The target is a KARI N-terminal Rossmann domain-containing protein from Effusibacillus.

Target sequence: MGDFAELKGKTVALLGYDNIAIEQAKKLRELGIKVIIGVREGWNEEAAKQDGFQVFNLHEAVAQADIIQVW

Starting antibody Fv, numbered sequentially along each chain: VH: EVKLQQSGAELARPGTSVKLSCKASGYTFNKHFTQWIKQRPGQGLEWIGAVIPVYDVARFSQKFKGKATLTADKSSSTAYMQLSSLSSEDSAVYFCARGRNSNSILSNYVFHYWGQGTSVTVSA VL: DIVMTQSQKFMSTSIGDRVSITCKASQNIGYFVAWYQQKPGQSPKLLIYSASKRNTGVPDRFIGSESGTDFTLTISNMQSEDLADYFCQQHGQFPLAFGAGTKLELK

Computed backbone of the complex, before any changes:
């Protein structure tokens, strides 16, 4: 992942919340980018919430995001 | 070699539906968006939407919500677009496309690989 | 939603000339603009992405540039095979969008 400073003010949805997605989500947040997490219900939802991210189902995350990443 | 092979031409009557296919080969289908683009004769390109095959979820242009349904079959590496309630305005060539495979997050929304196009003709 | 405007639908040019096709974004999108070439009966072909990066195999005469929300594709020694339709496309955020296209014609 390169420098995403030009993504400030945009919403990035990460679909899935595994080890790679966690690292990416935290890096984007450190850069001031809004990150939302899209997962299937009951699937790693609690881990993402405990890390301080807003969590949505896949359809909701996809519908509201400016940028969508799959990990 | 990345290849997108689209289904054959469609001739349909108004009010009916048609389902177009786009078979992918030469790459990991599940992790790449499959994009759909419309081009009416002698006109420009319109983005319809994208399907994310690993989750079979889609993002649509507002214009095409309710008109187009995008799905993906991971086992056959095939993306589908169904067009409903066909009218003459739906007569066009429809392309599927895939983004660049690069380290840049946004280059995946750059249409480097294109299918050959499927012509849909809607006539009374 | 971001609108990409190509104000010139047609441009007349001559072999060997320098021609510039413009595209304006309705809001700040950074450098996330791609350019496509399309010839009759063919699928579009990616020329430029990220405003100025040439895709593999694209001749050096195709030059992408940007200033604010204004994006330009310049062909610096027009060849006969360059007669085609050209489309800009923003690739910075969903929903994605194309310009309406510019057709290059011989004078």
């Amino acid at each position: 992942m390169g420098d995403f400073a030009e993504l400030k003010g945009k919403t990035v949805a990460l679909l899935g919340y595994d080890n790679i997605a966690i690292e990416q989500a935290k890096k984007l947040r450190e850069l001031g980018i809004k990150v939302i997490i899209g997962v299937r219900e009951g699937w790693n939802e609690e881990a993402a919430k405990q890390d301080g991210f807003q969590v949505f189902n896949l359809h909701e995350a996809v519908a509201q995001a400016d940028i969508i990443q799959v990990w | 070699e990345v290849k997108l092979q689209q289904s054959g031409a469609e001739l349909a009557r108004p009010g009916t539906s048609v389902k177009l296919s786009c078979k992918a080969s030469g790459y990991t289908f599940n992790k790449h968006f499959t994009q759909w683009i419309k081009q009416r004769p002698g006109q420009g390109l319109e983005w319809i939407g994208a399907v994310i095959p690993v989750y079979d979820v889609a993002r649509f242009s507002q214009k095409f919500k309710g008109k187009a349904t995008l799905t993906a079959d991971k086992s056959s590496s095939t993306a589908y677009m169904q067009l409903s309630s066909l009218s003459s305005e739906d007569s066009a060539v429809y392309f599927c496309a895939r983004g660049r495979n690069s380290n840049s997050i946004l280059s995946n929304y750059v249409f480097h690989y294109w299918g050959q196009g499927t012509s849909v003709t809607v006539s009374a | 939603d971001i609108v990409m405007t190509q104000s010139q639908k047609f441009m007349s040019t001559s072999i060997g000339d320098r021609v510039s096709i413009t595209c304006k974004a309705s809001q700040n999108i950074g450098y996330f603009v791609a350019w496509y070439q399309q010839k009759p009966g063919q699928s579009p072909k990616l020329l430029i992405y990220s405003a100025s990066k040439r895709n593999t195999g694209v001749p050096d005469r195709f030059i992408g540039s940007e200033s604010g929300t204004d994006f330009t594709l310049t062909i610096s020694n027009m060849q006969s095979e360059d007669l085609a339709d050209y489309f800009c496309q923003q690739h910075g955020q969903f929903p994605l969008a194309f310009g309406a296209g510019t057709k290059l014609e011989l004078k």

Every structure and outcome here is computed, with a model's assessment of the interface standing in for a laboratory measurement.

What does VH Y55L do to the starting design, our first template? Tyr55, in CDR-H2, hydrogen-bonds to the backbone of target Leu15 and rests against Leu15, Arg40, Leu58 and Val70. The change comes out far behind in the prediction. The model cannot place the binder reliably, which suggests that leucine, shorter and without a hydroxyl, gives up an important anchor.

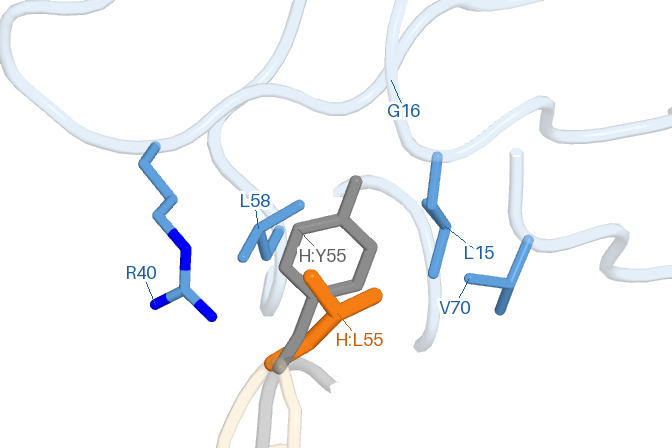
VH Y55L beside target Leu15, Arg40, Leu58 and Val70, with the old side chain gray, the new one orange and the target's residues blue. The close-ups each come from a single predicted structure, whose polar contacts are dashed; the discussion ignores those that don't recur across predictions.

How does VH R59S+I105Y compare? Arg59, in CDR-H2, hydrogen-bonds to the backbone of target Val62 and Ala65, while Ile105, in CDR-H3, touches target Phe4 and Gln69. Predicted affinity is about the same, and the template stays. Ser59 loses the hydrogen bonds, but Tyr105 reaches target Leu28 and Trp71 and bonds to Gln24. A gain at one site may be offsetting a loss at the other.

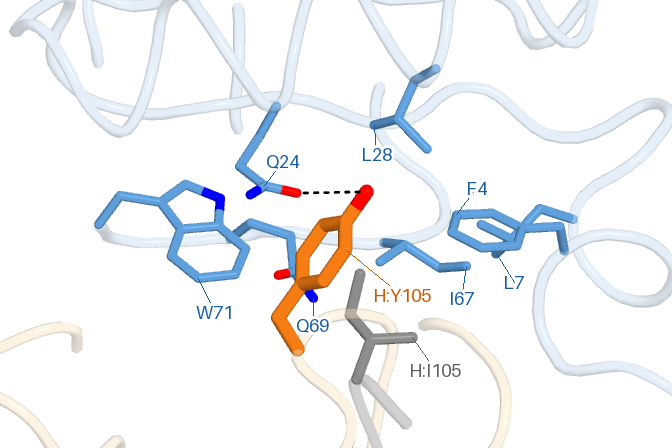
VH I105Y among target Phe4, Gln24, Leu28, Gln69 and Trp71.

What happens with VH Y55W, which puts a larger ring where tyrosine meets target Leu15, Arg40, Leu58 and Val70? It is predicted to destabilize the complex and is dropped. Tryptophan keeps those neighbors and adds target Gly16, but makes no hydrogen bond to the Leu15 backbone. The site seems to favor tyrosine's particular shape and hydroxyl over sheer bulk.

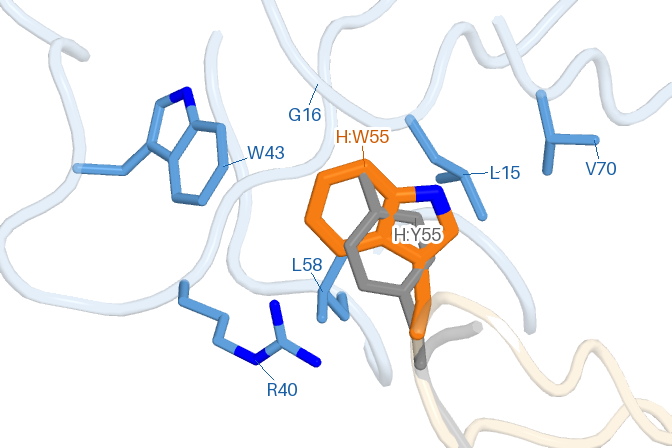
VH Y55W with target Leu15, Gly16, Arg40, Leu58 and Val70.

What about VH S104N+I105F in CDR-H3? Ser104 has no lasting contact with the target, and Ile105 lies against target Phe4 and Gln69. The pair comes out ahead in the prediction and becomes the template. Asn104 bonds through its backbone to target Gln69 and leans on Trp71, while Phe105 only grazes Gln69. A better grip on the target's C-terminal end is a plausible reason, though this trial cannot divide the credit.

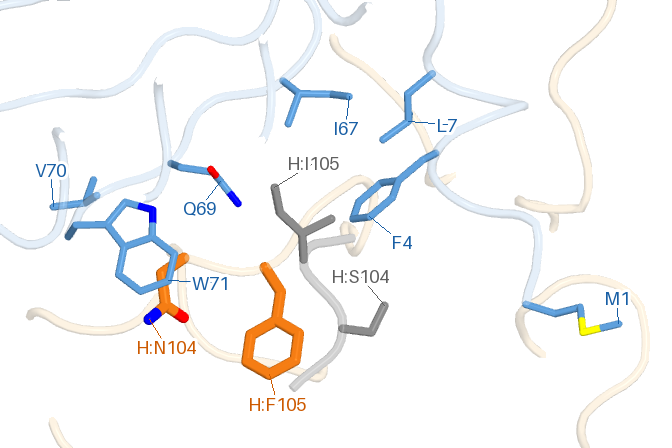
VH S104N+I105F near target Phe4, Gln69, Val70 and Trp71.

Does VL G30A make a difference? Gly30, in CDR-L1, just brushes target Glu6. Predicted affinity is essentially unchanged, so glycine stays. The new methyl group does settle against Glu6, while VH Asn103 loses contact with target Val70. A small nonpolar touch on a charged side chain probably offers little.

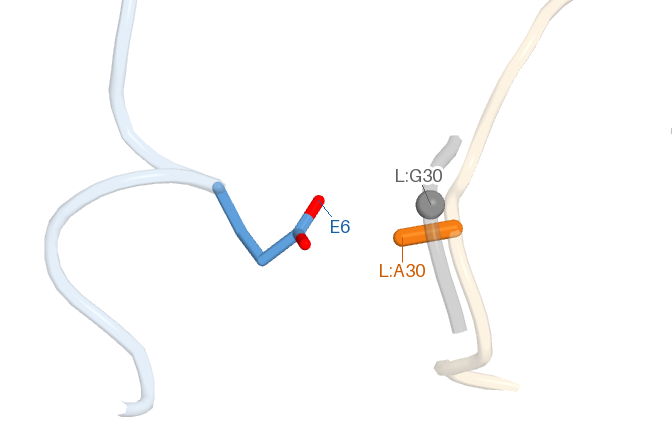
VL G30A next to target Glu6.

How does VH Y55L fare on the updated template, where Tyr55 sits against target Leu15, Arg40 and Leu58? Predicted affinity is far lower, and tyrosine is kept. Leu55 contacts target Leu15, Leu58 and Val70, and its backbone bonds to Arg40. However, VH Ile52 loses target Ile68 and VL Phe94 loses its packing against target Asp66. The shorter side chain appears to change how the whole binder is seated.

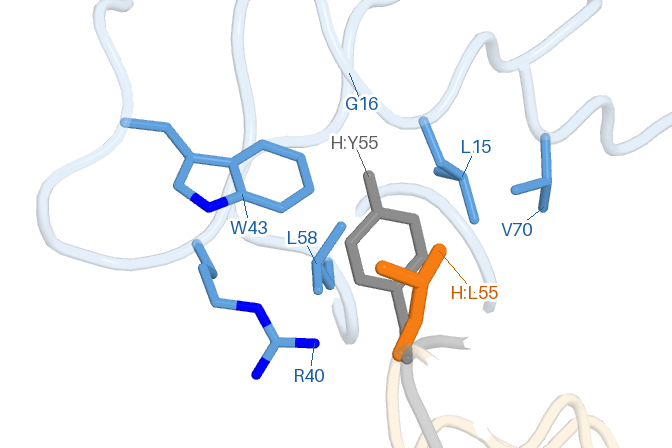
VH Y55L amid target Leu15, Arg40, Leu58 and Val70.

What comes of pairing VH N104D with VL N28R? Asn104 engages target Gln69 and Trp71, whereas Asn28, in CDR-L1, makes no regular contact. The pair falls behind in the prediction and is set aside. Neither new residue holds on to the target. The lost contacts at VH 104 are the likelier cause, perhaps because a charged carboxylate prefers water to this surface, but the VL change may contribute.

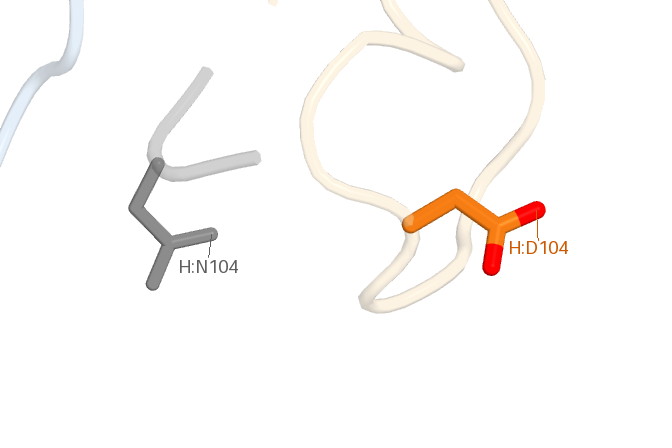
VH N104D, with the old binder laid onto the new pose and no target residue near enough to draw.

What is the effect of VL G92S? In the template, this CDR-L3 glycine makes only glancing contact with target Ile67. Serine is predicted to stabilize the complex and joins the template. Its backbone bonds to target Lys10, while VL Gln93 gives up its own bond to that lysine. Further away, VH Asn104 gains a hydrogen bond to the target Val70 backbone and VH Leu106 meets target Ile67. Being less flexible than glycine, serine may steady the loop and help the neighboring CDR-H3 settle.

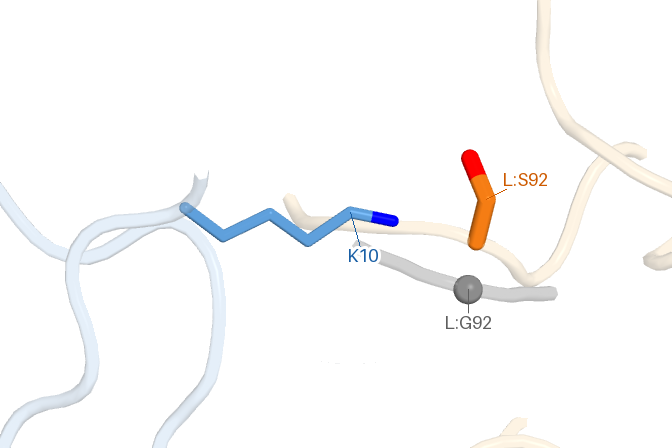
VL G92S beside target Lys10.

Where does VH T34I plus VL Q93R lead? Thr34, in CDR-H1, stays clear of the target, and Gln93, in CDR-L3, lies against target Asp66. The prediction puts the pair level with the template, which is retained. Ile34 also makes no lasting contact. Arg93 touches Asp66 but brings its positive charge close to target Lys10, so attraction and repulsion may roughly cancel.

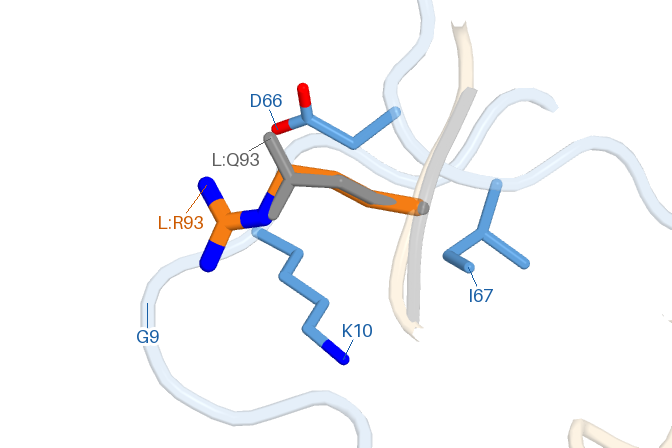
VL Q93R with target Lys10, Asp66 and Ile67.

What if VH N104S restores the original serine while Phe105 remains? Asn104 now touches target Gln69 and Trp71, bonds through its own backbone to Gln69, and also bonds to the backbone of Val70. Predicted affinity is lower, so asparagine stays. Ser104 trades all of this for a hydrogen bond to target Asp3. This isolates a contribution from asparagine, whose longer, neutral amide seems better suited to the target's C-terminal stretch.

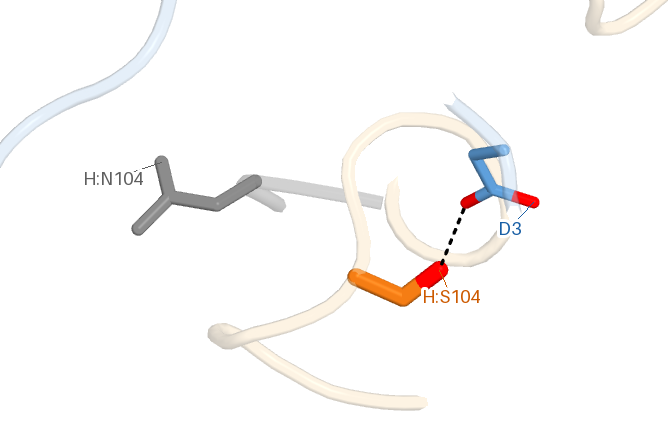
VH N104S and target Asp3, with the old binder laid onto the new pose.

How does the complex respond to VH V54Y plus VL F94L? Val54, in CDR-H2, skims target Val70. Phe94, in CDR-L3, pairs backbone to backbone with target Asp66 and lies against Asp66 and Ile68. The combination is predicted to destabilize the complex and is not kept. Leu94 preserves those contacts, and the Tyr54 backbone bonds to target Arg40. A few contacts slip elsewhere, including VH Arg59 against target Ile68, but they do not clearly explain the result or single out either change.

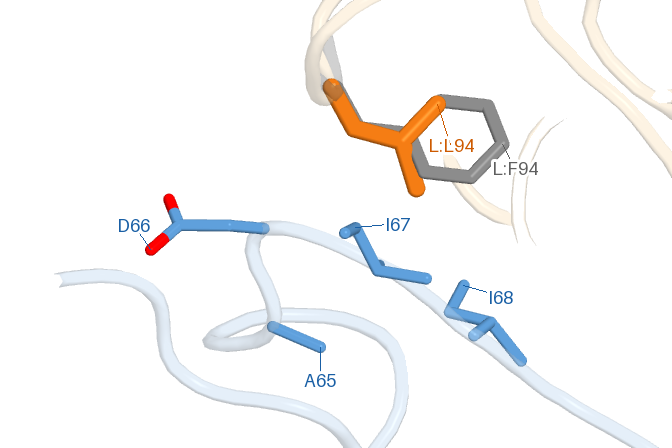
VL F94L near target Asp66, Ile67 and Ile68.

What does VL S92G+Q93K do to CDR-L3? The Ser92 backbone bonds to target Lys10, and Gln93 touches target Asp66. This design comes out behind in the prediction and is discarded. Gly92 keeps the bond to Lys10, but Lys93 makes no stable contact and VL Phe94 loses its backbone pairing with Asp66. A looser loop would fit the earlier comparison of glycine and serine, though the new lysine may share responsibility.

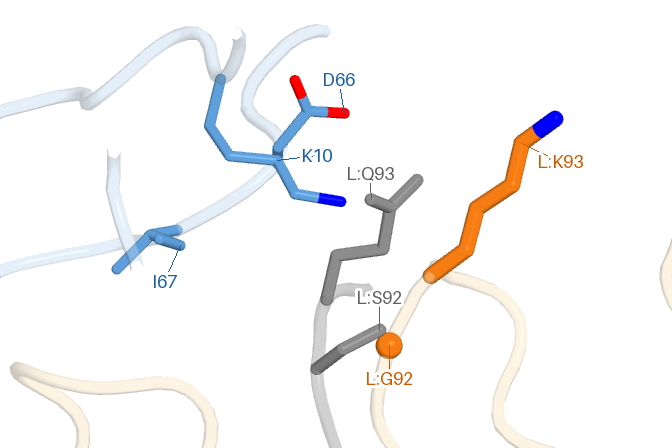
VL S92G+Q93K with target Lys10, Asp66 and Ile67.

What follows from VH L106Y? Leu106, in CDR-H3, nestles against target Glu6 and Ile67. Predicted affinity drops, and the template keeps leucine. Tyr106 holds both contacts and adds target Leu7, but VH Asn104 loses its hold on target Gln69 and Val70. The larger ring probably shifts the loop, gaining local contact at its neighbor's expense.

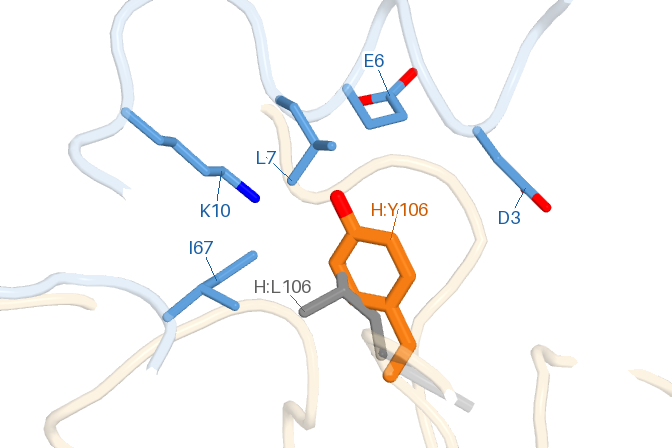
VH L106Y against target Glu6, Leu7 and Ile67.

How does VH R59Y turn out? Arg59 bonds to the backbone of target Val62 and Ala65 and lies along Val62, Ala63 and Ile68. The change is predicted to destabilize the complex severely and goes no further. Tyr59 still touches Val62 and Ile68 but makes neither hydrogen bond. Arginine is well suited to the carbonyls exposed at the end of a helix. Since serine was tolerated here alongside VH I105Y, the rigid ring's fit may matter as well as the missing bonds.

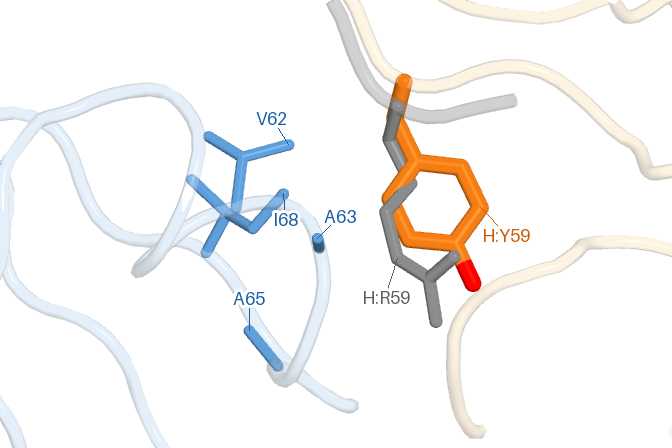
VH R59Y by target Val62, Ala63, Ala65 and Ile68.

Does adding a hydroxyl with VH F105Y matter? In the current template, Phe105 rests against target Asp3 and Trp71. The two designs are about even in the prediction, and phenylalanine remains. Tyr105 touches target Met1 instead, and VH Asn104 loses its backbone bond to target Gln69. The partners of position 105 vary from model to model, suggesting that it has no snug pocket to fill.

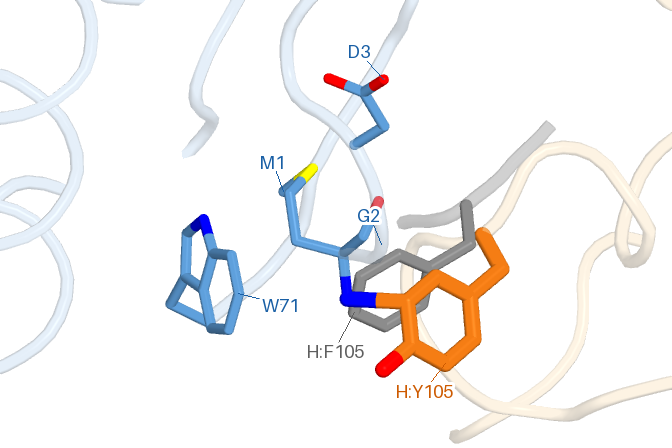
VH F105Y near target Met1, Asp3 and Trp71.

What happens when VH Y55I+R59L makes both CDR-H2 positions aliphatic? Tyr55 bonds to the backbone of target Leu15 and touches Arg40 and Leu58, while Arg59 bonds to the backbone of target Val62 and Ala65. Predicted affinity is much lower, and the template stands. The model finds no dependable binding arrangement. Neither new side chain can form hydrogen bonds, and the ring at 55 is gone, so both anchors are probably weakened, although their shares cannot be separated.

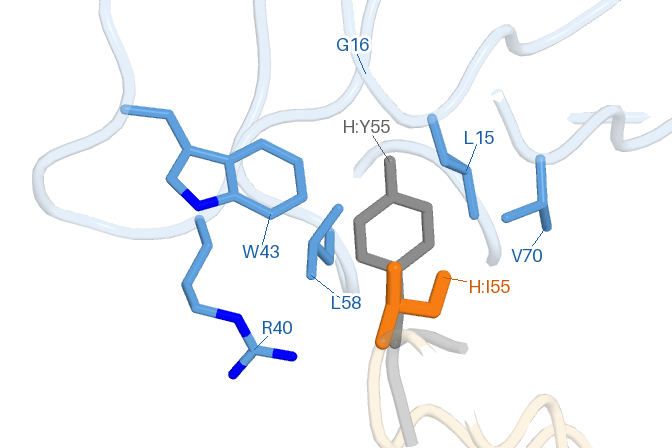
VH Y55I with target Leu15, Arg40, Leu58 and Val70.

The best design overall carries VH S104N+I105F and VL G92S. It comes out ahead of the starting design in the prediction, and its interface is modelled with confidence.

Final sequence: VH: EVKLQQSGAELARPGTSVKLSCKASGYTFNKHFTQWIKQRPGQGLEWIGAVIPVYDVARFSQKFKGKATLTADKSSSTAYMQLSSLSSEDSAVYFCARGRNSNNFLSNYVFHYWGQGTSVTVSA VL: DIVMTQSQKFMSTSIGDRVSITCKASQNIGYFVAWYQQKPGQSPKLLIYSASKRNTGVPDRFIGSESGTDFTLTISNMQSEDLADYFCQQHSQFPLAFGAGTKLELK

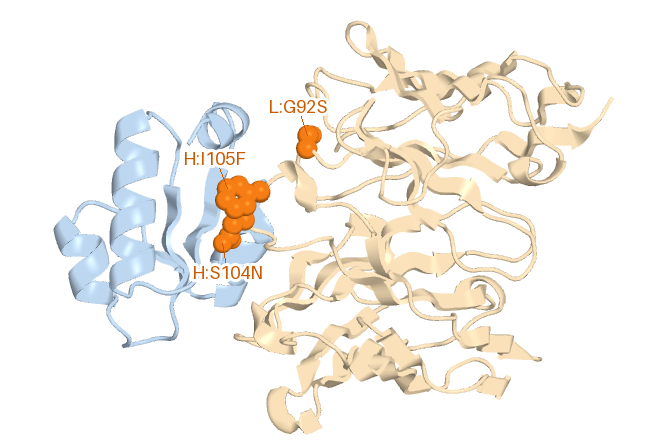
The whole final complex, with the target pale blue, the binder pale orange and the side chains that differ from the start as orange spheres.

The predictions favor a binder that combines nonpolar packing with hydrogen bonds to this target's backbone. In CDR-H2, that means tyrosine at VH 55, against target Leu15, Arg40 and Leu58, and arginine at VH 59, reaching the backbone of target Val62 and Ala65. In CDR-H3, they favor a neutral amide at VH 104 for target Gln69 through Trp71, and leucine over tyrosine at VH 106 against target Ile67. Either phenylalanine or tyrosine serves at VH 105.

In CDR-L3, serine is preferred to glycine at VL 92, beside the Phe94 backbone pairing with target Asp66. VL Phe94 also joins VH Phe33, Ile52 and Tyr109 in covering target Ile67 and Ile68, though none of these was changed alone.

The predictions argue against leucine or tryptophan at VH 55, tyrosine at VH 59 or 106, and serine at VH 104. Aspartate at VH 104 and isoleucine at VH 55 are also suspect, but were tried only in pairs, and designs with added positive charge at VL 93 showed no predicted gain. An extra local contact is no guarantee of higher predicted affinity, especially when it dislodges others nearby.